The target is an ANR family transcriptional regulator, or possibly one domain of it. The site in question is a short loop and the helices around it, and the binder is an antibody Fv with a heavy chain (HC) and a light chain (LC).

Target sequence: MFRDLTMSKAQRSSQALHTAARLAEHRKKWYSAAELYEAAASLWPGKGISLMRRAEQCRSLVVDACDEMDFED

Starting design: VH: QVQLVQSGAEVKKPGSSVKVSCKASGYTFTSHNIHWVRQAPGQGLEWMGIIDPKDGATYYNQRFKGRVTITADESTSTAYMELSSLRSEDTAVYYCARIPDEDIYEDYWGQGTLVTVSS VL: DIVMTQTPLSLSVTPGQPASISCRSSQSLLLGGFPTFFHWYLQKPGQSPQLLIYKVSNRASGVPDRFSGSGSGTDFTLKISRVEAEDVGVYYCMQLLHVKATFGQGTKLEIK

Predicted complex (target, then binder):
Amino acid sequence: MFRDLTMSKAQRSSQALHTAARLAEHRKKWYSAAELYEAAASLWPGKGISLMRRAEQCRSLVVDACDEMDFED
Amino acid sequence: QVQLVQSGAEVKKPGSSVKVSCKASGYTFTSHNIHWVRQAPGQGLEWMGIIDPKDGATYYNQRFKGRVTITADESTSTAYMELSSLRSEDTAVYYCARIPDEDIYEDYWGQGTLVTVSS
Amino acid sequence: DIVMTQTPLSLSVTPGQPASISCRSSQSLLLGGFPTFFHWYLQKPGQSPQLLIYKVSNRASGVPDRFSGSGSGTDFTLKISRVEAEDVGVYYCMQLLHVKATFGQGTKLEIK
């Protein structure tokens, strides 16, 4: 029996949040992407390490974007 | 029966590094994450980080700011934690553990490894 | 980071009397109807921590029913209905939201 056929509601919700996070990241909505990655990790802790690493990377880009905006030329 | 067996106590000088091992047995090593937690004498528990042994992915407590490196060797079913630039406040017992998550309701802790940092 | 704050930090109890330990998180641990990853540990003198209560209210294997856990969101409680000598040690609450674990400061339970 395939493991994918037995995913829980939490795991499916985590996948949906992960997809939304990737879209937000592609649109460079770094804060939103980070929040969505964190939410996805919370619903699937056993697979959440990479999701949290992505969230942290997105949060670092929020700081970089703010620094760039401070240099108004 | 699941066991996590850690390497023995170490005495280190400030500025050096230590690498503690955690050998897993009684289960499929790559199917469960391993956490590292330390406890300074007379103090509470402090989480250091986590590894997924299947792909080596890690996530660390930012308090350690790149001083901690966690690795896993699937061929020996052993996880490692290395702490660099040691200071006296790093004197602690270091534990590896399997901690409950969405699919796990049991936990297993290593016996602890005392690392003493003194000049 | 989610900060876990335990009260009291020290507790001296006459055998046979109840005990209660509180733990408060700096932010909600609710997951919209999914299980809350909040646990209680006991560390007996000279031992590694051992799981007492997982996911707020479930007793771990071998834990006597005099231990119970409750709470939701930010406020959690461990109760011991009748303290026994073997209950001596340090009790820790722990959360695992966002993969990252944090522990409370610990509550030392002693027999007086």

The target's loop runs from Trp44 to Lys47, between a helix carrying Glu38 to Leu43 and another carrying Gly48 to Glu56, with Ala10 nearby. Numbering is sequential along each chain and follows no antibody scheme. Every structure here is computed rather than measured, as is every verdict on whether a swap helps, hurts or preserves binding. Each mutant is built from, and compared with, the best design so far, called the parent.

The first mutant is HC p.Ile50Leu/p.Tyr59Lys. HC Ile50 rests against the target's Ile49, while HC Tyr59 lies against target Met52 and hydrogen-bonds to Glu56. In silico, affinity declines steeply relative to the parent. The mutant cannot be placed on the target with confidence, so there are no new contacts to read, and either swap could be responsible.

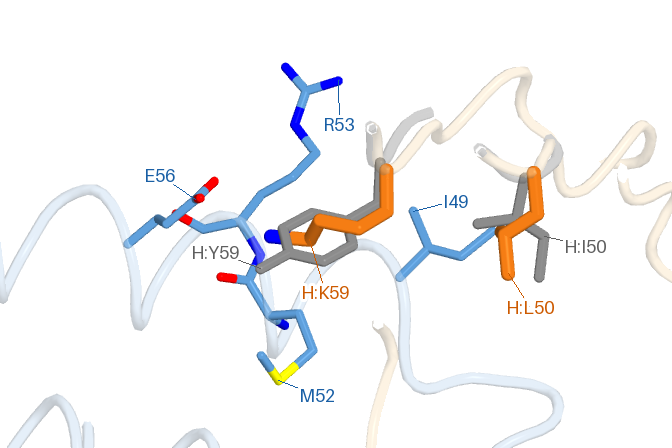
HC p.Ile50Leu/p.Tyr59Lys is laid onto the parent's pose, with old side chains in gray, new ones in orange, and target Ile49, Met52, Arg53 and Glu56 in blue. Throughout, dashed lines are the polar contacts of just the one model drawn; a bond that most other predictions lack is treated as absent in the text.

LC p.Phe34Trp/p.Val99Trp changes two hydrophobic residues. LC Phe34 touches target Lys9, Ala10 and Leu43, and LC Val99 sits against target Gly48 and Met52. The predicted binding outlook is strongly negative. No reliable pose emerges; tryptophan may be too bulky for one or both places.

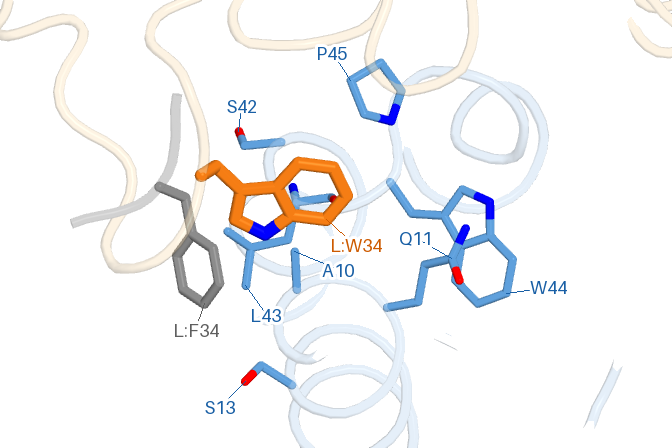
LC p.Phe34Trp is overlaid on the parent's pose near target Ala10, Gln11 and Leu43.

Next comes HC p.Asp52Tyr/LC p.His98Trp. HC Asp52 only grazes target Ile49, whereas LC His98 contacts target Glu38 and Met52 and hydrogen-bonds to Ser42 and the Glu38 backbone. Under these swaps, the interface is expected to become much weaker. The binding geometry is uncertain. Both new rings are larger than what they replace, so crowding is plausible, though it cannot be pinned on either.

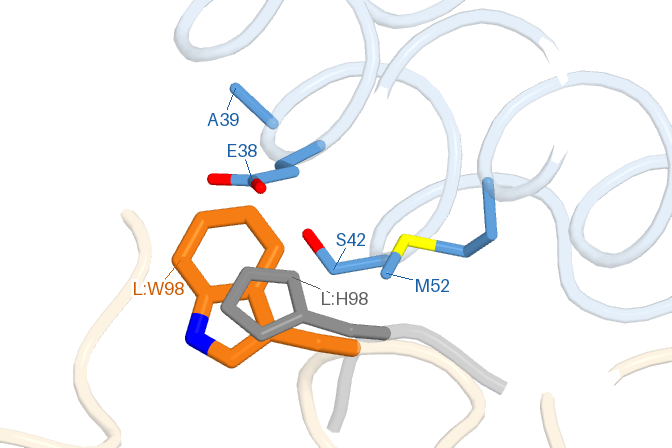
LC p.His98Trp is shown with target Glu38, Ala39, Ser42 and Met52.

HC p.Asp52Glu/LC p.Leu31Thr lengthens that same aspartate and replaces a leucine that leans on target Ser42 and Leu43. Carrying this pair, the modelled complex appears far less stable than the parent. Without a trustworthy structure, lost hydrophobic contact at LC 31 cannot be told apart from a poor fit at HC 52.

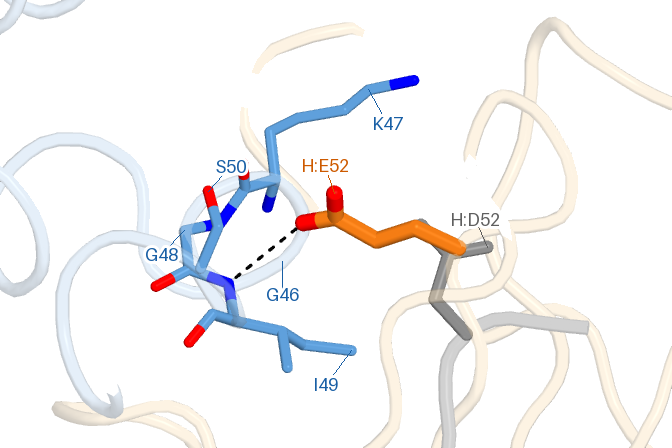
HC p.Asp52Glu appears beside the target stretch from Gly46 to Ser50.

In HC p.Glu102Leu/LC p.Phe34Asn, one chain gains a hydrophobic residue and the other loses one. HC Glu102, in CDR-H3, lies along target Trp44 and Pro45, hydrogen-bonding to Trp44 and the Gly46 backbone. LC Phe34 meets target Lys9, Ala10 and Leu43. Per the model, binding moves upward, and this mutant becomes the parent.

HC Leu102 now nestles against target Ala10, Gln11 and Trp44, while LC Asn34 still reaches Ala10 and Leu43. Elsewhere, HC Asp101 picks up a hydrogen bond to the target's Gly46 backbone, and LC Leu96 meets target Pro45. Leucine may suit this spot because it covers the tryptophan without the cost of stripping water from a charge, although this pair alone cannot assign the credit.

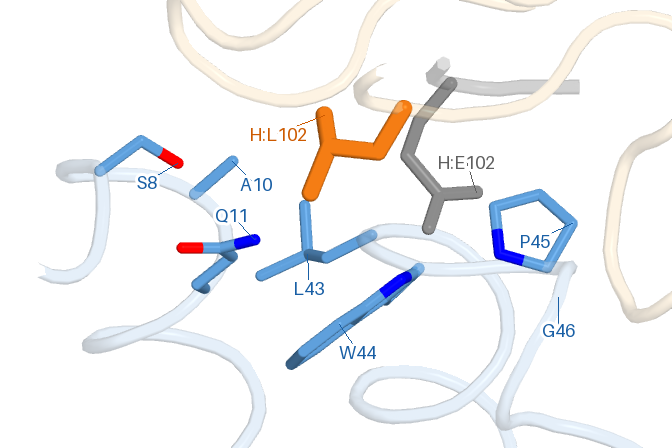
HC p.Glu102Leu is shown among target Ala10, Gln11, Trp44, Pro45 and Gly46.

HC p.Asn33Ile/p.Ile50Leu alters an asparagine that hydrogen-bonds to the target's Gly46 backbone, along with the isoleucine beside target Ile49. Computed affinity falls far below the parent's, and no dependable pose is found. Isoleucine's side chain cannot supply the hydrogen bond, but HC Leu50 also featured in an earlier steep drop, so both swaps are suspects.

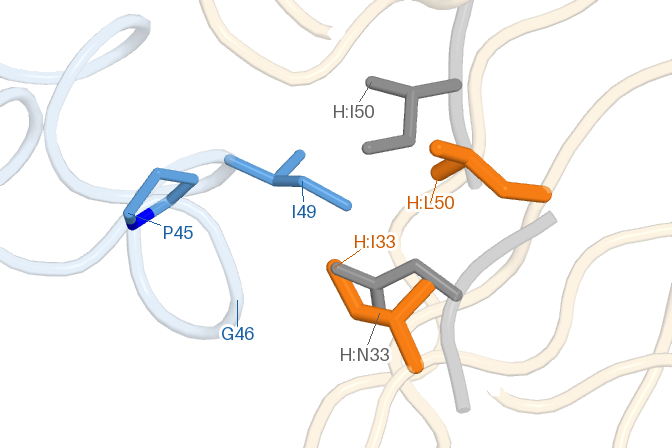
HC p.Asn33Ile/p.Ile50Leu is drawn with target Pro45, Gly46 and Ile49.

HC p.Asn33Tyr/LC p.Leu96Phe puts aromatic rings at two positions facing the target loop, where HC Asn33 bonds to Gly46 and LC Leu96 touches Pro45. The outlook for binding is predicted to be very poor. The model settles on no clear arrangement, perhaps because there is little spare room around the loop.

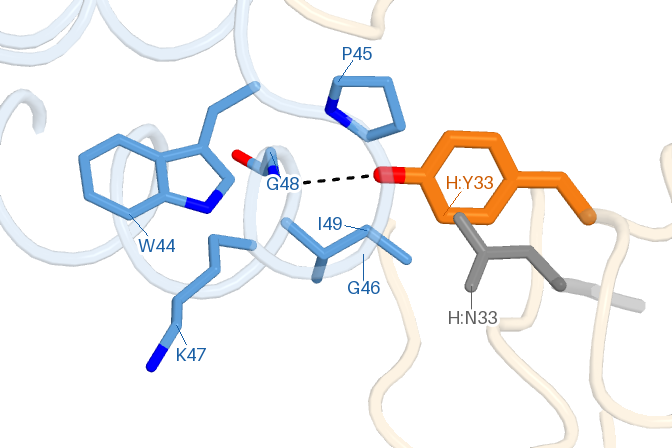
HC p.Asn33Tyr appears alongside target residues Trp44 to Ile49.

LC p.His98Gly removes the CDR-L3 side chain that lies against target Glu38 and Met52 and hydrogen-bonds to Ser42. With this single swap, the interface is predicted to weaken greatly. The pose is unresolved, but the position clearly matters to the model. Glycine probably costs both the ring's contacts and some of the loop's stiffness.

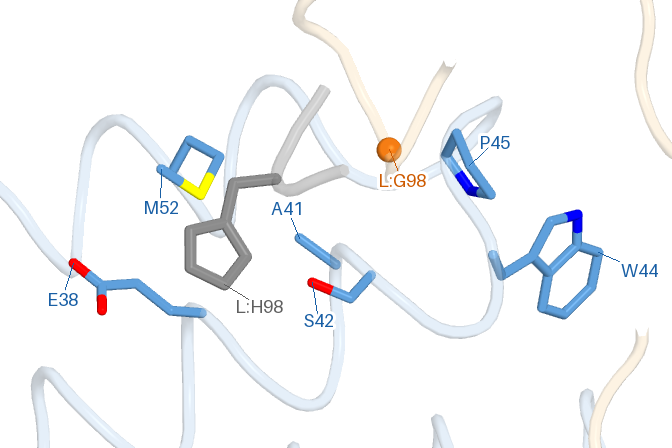
LC p.His98Gly is laid onto the parent's pose by target Glu38, Ser42 and Met52.

HC p.Leu102Glu restores the original glutamate in place of the leucine touching target Ala10, Gln11 and Trp44. The computed complex appears less stable than the parent. Glutamate regains its hydrogen bonds to target Trp44 and Gly46, but the Ala10 contact goes, as does the bond from HC Asp101 to Gly46. This isolates leucine's advantage and suggests that a charged residue's hydrogen bonds need not repay the cost of burying it.

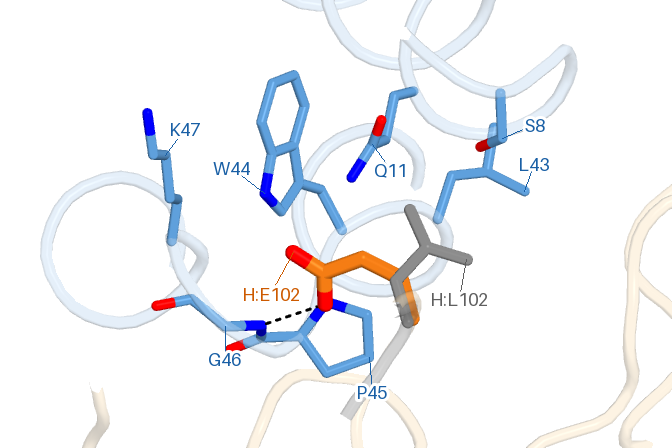
HC p.Leu102Glu is shown with target Gln11, Trp44, Pro45 and Gly46.

HC p.Tyr59Val replaces the CDR-H2 tyrosine that contacts target Met52 and hydrogen-bonds to Glu56. Modelled binding moves sharply downward, with no credible placement on the target. Valine is probably too short to span those residues, and it has no polar group to offer the glutamate.

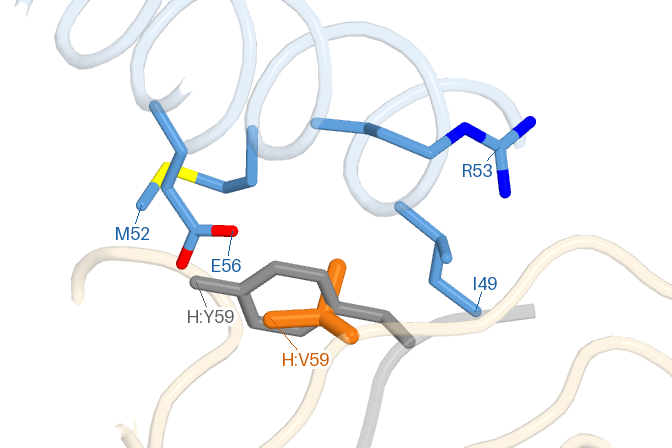
HC p.Tyr59Val is drawn near target Ile49, Met52, Arg53 and Glu56.

In HC p.Ile51Met/p.Leu102Val, the isoleucine just brushes target Ile49, and the leucine covers target Ala10, Gln11 and Trp44. In silico, affinity declines relative to the parent. HC Met51 remains marginal to the interface, while HC Val102 keeps Gln11 and Trp44 but loses Ala10. Shorter reach is a reasonable explanation, though the methionine could also contribute.

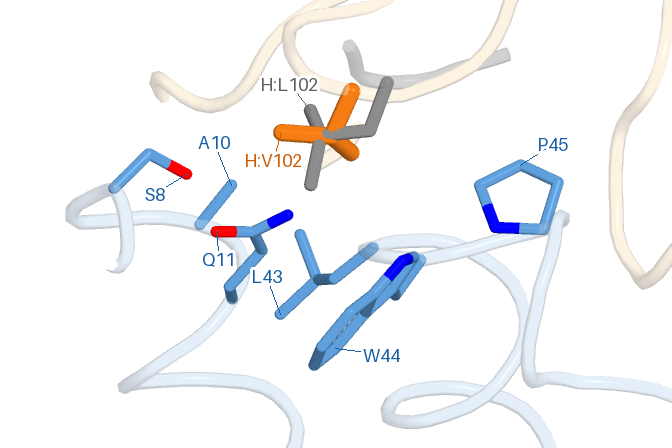
HC p.Leu102Val appears with target Ala10, Gln11 and Trp44.

LC p.Phe37Val trims a ring that rests on target Pro45. The computed binding outlook is likely neutral, and the parent stays. Valine makes no lasting contact with the target, and HC Asn33, Tyr59 and Asp101 lose hydrogen bonds. Meanwhile, HC Gln62 bonds to target Glu56, and HC Leu102 extends to target Leu43 and Pro45. These gains may offset the losses.

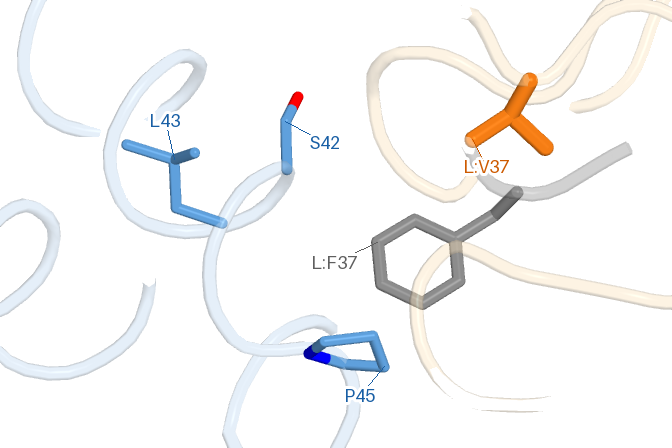
LC p.Phe37Val is shown beside target Ser42, Leu43 and Pro45.

LC p.His98Phe exchanges one ring for another where histidine meets target Glu38 and Met52 and bonds to Ser42. The interface is expected to become neither stronger nor weaker, so the swap is not kept. Phenylalanine touches the same residues without the hydrogen bonds. Nearby, LC Leu31 lets go of target Ser42 and Leu43, which LC Asn34 and Pro35 take up. Given the glycine result, filling this space seems to matter more than hydrogen bonding.

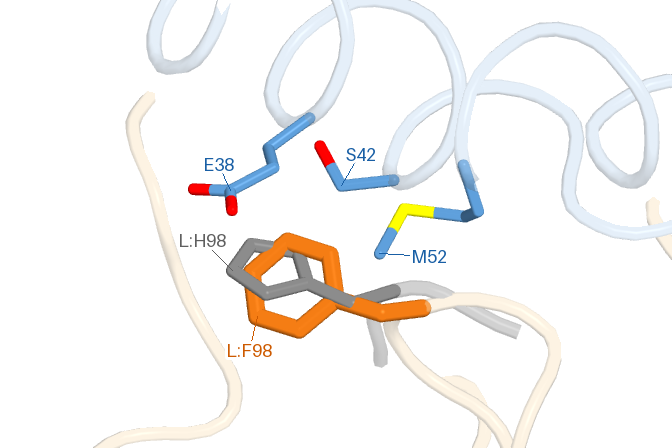
LC p.His98Phe is drawn with target Glu38, Ser42 and Met52.

LC p.Gly32Phe adds a ring at a CDR-L1 position with no consistent target contact. The modelled complex appears about as stable as the parent, which is retained. Phenylalanine finds no steady partner either, so its added hydrophobic surface presumably goes unused.

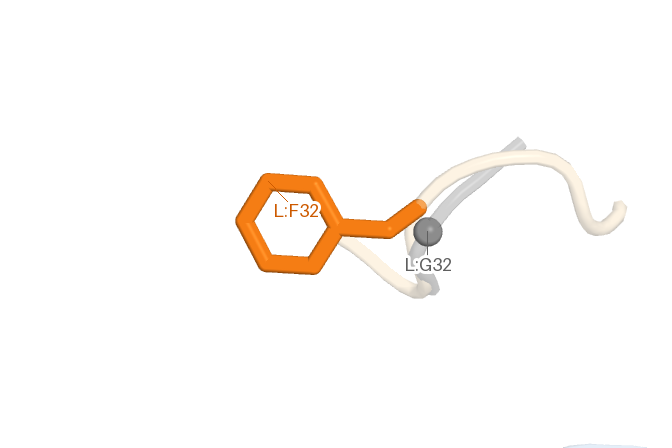
LC p.Gly32Phe is shown with no target residue close enough to draw.

HC p.Tyr59Arg returns to the tyrosine lying against target Met52 and hydrogen-bonded to Glu56. Per the model, binding moves upward, making this mutant the parent.

Arginine keeps the Met52 contact and forms a salt bridge with Glu56. HC Asn33 also settles against target Gly46 and HC Asp103 bonds to target Ser8, while LC Leu31 loses target Leu43 and LC His98 loses its side-chain bond to target Ser42. Arginine probably works because it combines reach with a complementary charge. Lysine is positive too, but it came paired with HC p.Ile50Leu, so its steep drop is no clean test of charge here.

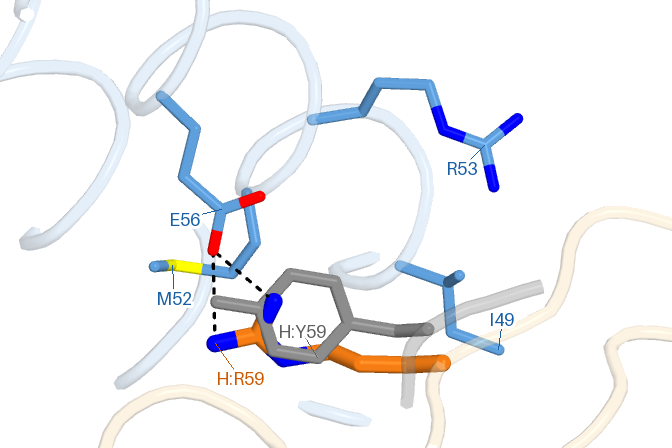
HC p.Tyr59Arg appears with target Ile49, Met52, Arg53 and Glu56.

HC p.Asp101Tyr/LC p.Val99Ala enlarges one residue and shrinks another. HC Asp101 hydrogen-bonds to the target's Gly46 backbone, and LC Val99 fits among target Ala41, Pro45, Gly48 and Met52. Predicted affinity drops far below the parent's. No convincing pose results, so a lost hydrogen bond, a crowded tyrosine and a gap left by alanine all remain possible causes.

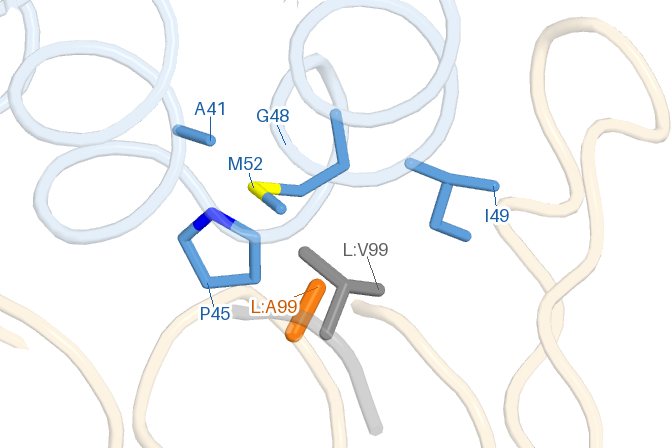
LC p.Val99Ala is shown among target Ala41, Pro45, Gly48, Ile49 and Met52.

LC p.Leu31Ile/p.Asn34Ile changes two CDR-L1 residues, the leucine touching target Ser42 and the asparagine touching target Leu43. The predicted binding outlook is positive, and both swaps pass into the parent.

LC Ile31 shifts to target Ala39, while LC Ile34 stays on Leu43. In addition, LC Thr36 meets target Ser42, and HC Asn33 hydrogen-bonds to the target's Pro45 backbone. Branched hydrophobic side chains plausibly suit the alanine and leucine on this helix, though neither swap is tested alone.

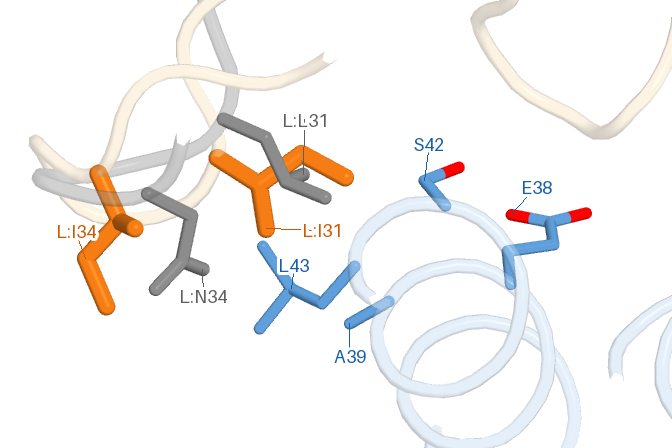
LC p.Leu31Ile/p.Asn34Ile is drawn with target Glu38, Ala39, Ser42 and Leu43.

LC p.Phe37Trp enlarges the ring that now touches target Leu43 and Pro45. Under this swap, the interface is predicted to stay about as strong, and the parent is unchanged. Tryptophan keeps Pro45 and hydrogen-bonds to the target's Ser42 backbone, and LC Ile34 spreads to target Ala39 and Ser42. However, HC Asn33 and Asp101 lose their links to Pro45, and LC Ile31 leaves Ala39. As with valine here, contacts seem to be traded with no net benefit.

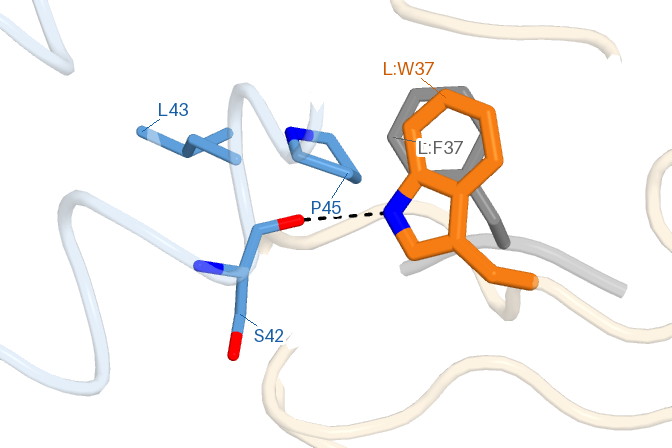
LC p.Phe37Trp appears beside target Ser42, Leu43 and Pro45.

The best design overall carries HC p.Tyr59Arg/p.Glu102Leu and LC p.Leu31Ile/p.Phe34Ile. It is predicted to bind far better than the start, and its interface is modelled with confidence.

Final design: VH: QVQLVQSGAEVKKPGSSVKVSCKASGYTFTSHNIHWVRQAPGQGLEWMGIIDPKDGATRYNQRFKGRVTITADESTSTAYMELSSLRSEDTAVYYCARIPDLDIYEDYWGQGTLVTVSS VL: DIVMTQTPLSLSVTPGQPASISCRSSQSLLIGGIPTFFHWYLQKPGQSPQLLIYKVSNRASGVPDRFSGSGSGTDFTLKISRVEAEDVGVYYCMQLLHVKATFGQGTKLEIK

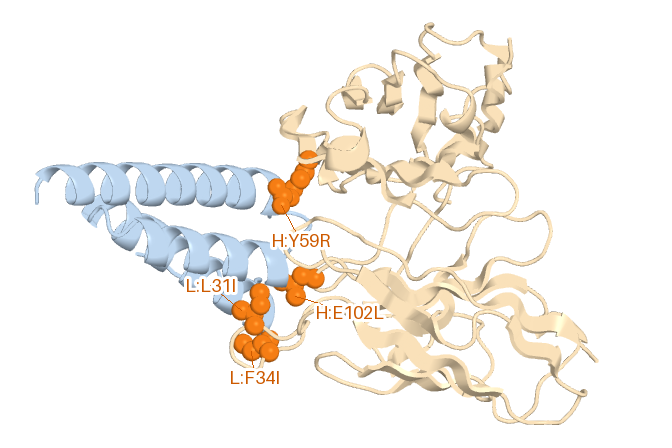
The whole final complex shows the target in pale blue and the binder in pale orange, with side chains that differ from the start as orange spheres.

The predictions favor a binder that meets the backbone of the target's loop with small polar groups and surrounds it with hydrophobic ones. HC Asn33 and Asp101 supply hydrogen bonds to target Pro45 and Gly46, LC Leu96 and Val99 sit around Pro45, and HC Ile50 covers target Ile49. Every mutant altering these positions fares much worse in the model, though always with two swaps at once, so their individual importance is uncertain.

The clearest preferences lie around that core. HC 102 favors leucine over glutamate against target Ala10, Gln11 and Trp44. HC 59 favors arginine, long enough to lie on target Met52 and pair with Glu56. LC 98 accepts a medium ring, histidine or phenylalanine, against target Glu38 and Met52. Isoleucines at LC 31 and 34 are favored as a pair along target Ala39 and Leu43. LC 37 tolerates valine or tryptophan, and LC 32 phenylalanine, without predicted gain.

The predictions argue against valine at HC 59, glycine at LC 98 and negative charge at HC 102, and they suggest caution with bigger aromatic rings at the core positions. Above all, they favor judging a swap by the whole interface, since a hydrogen bond gained in one place can come with another lost nearby.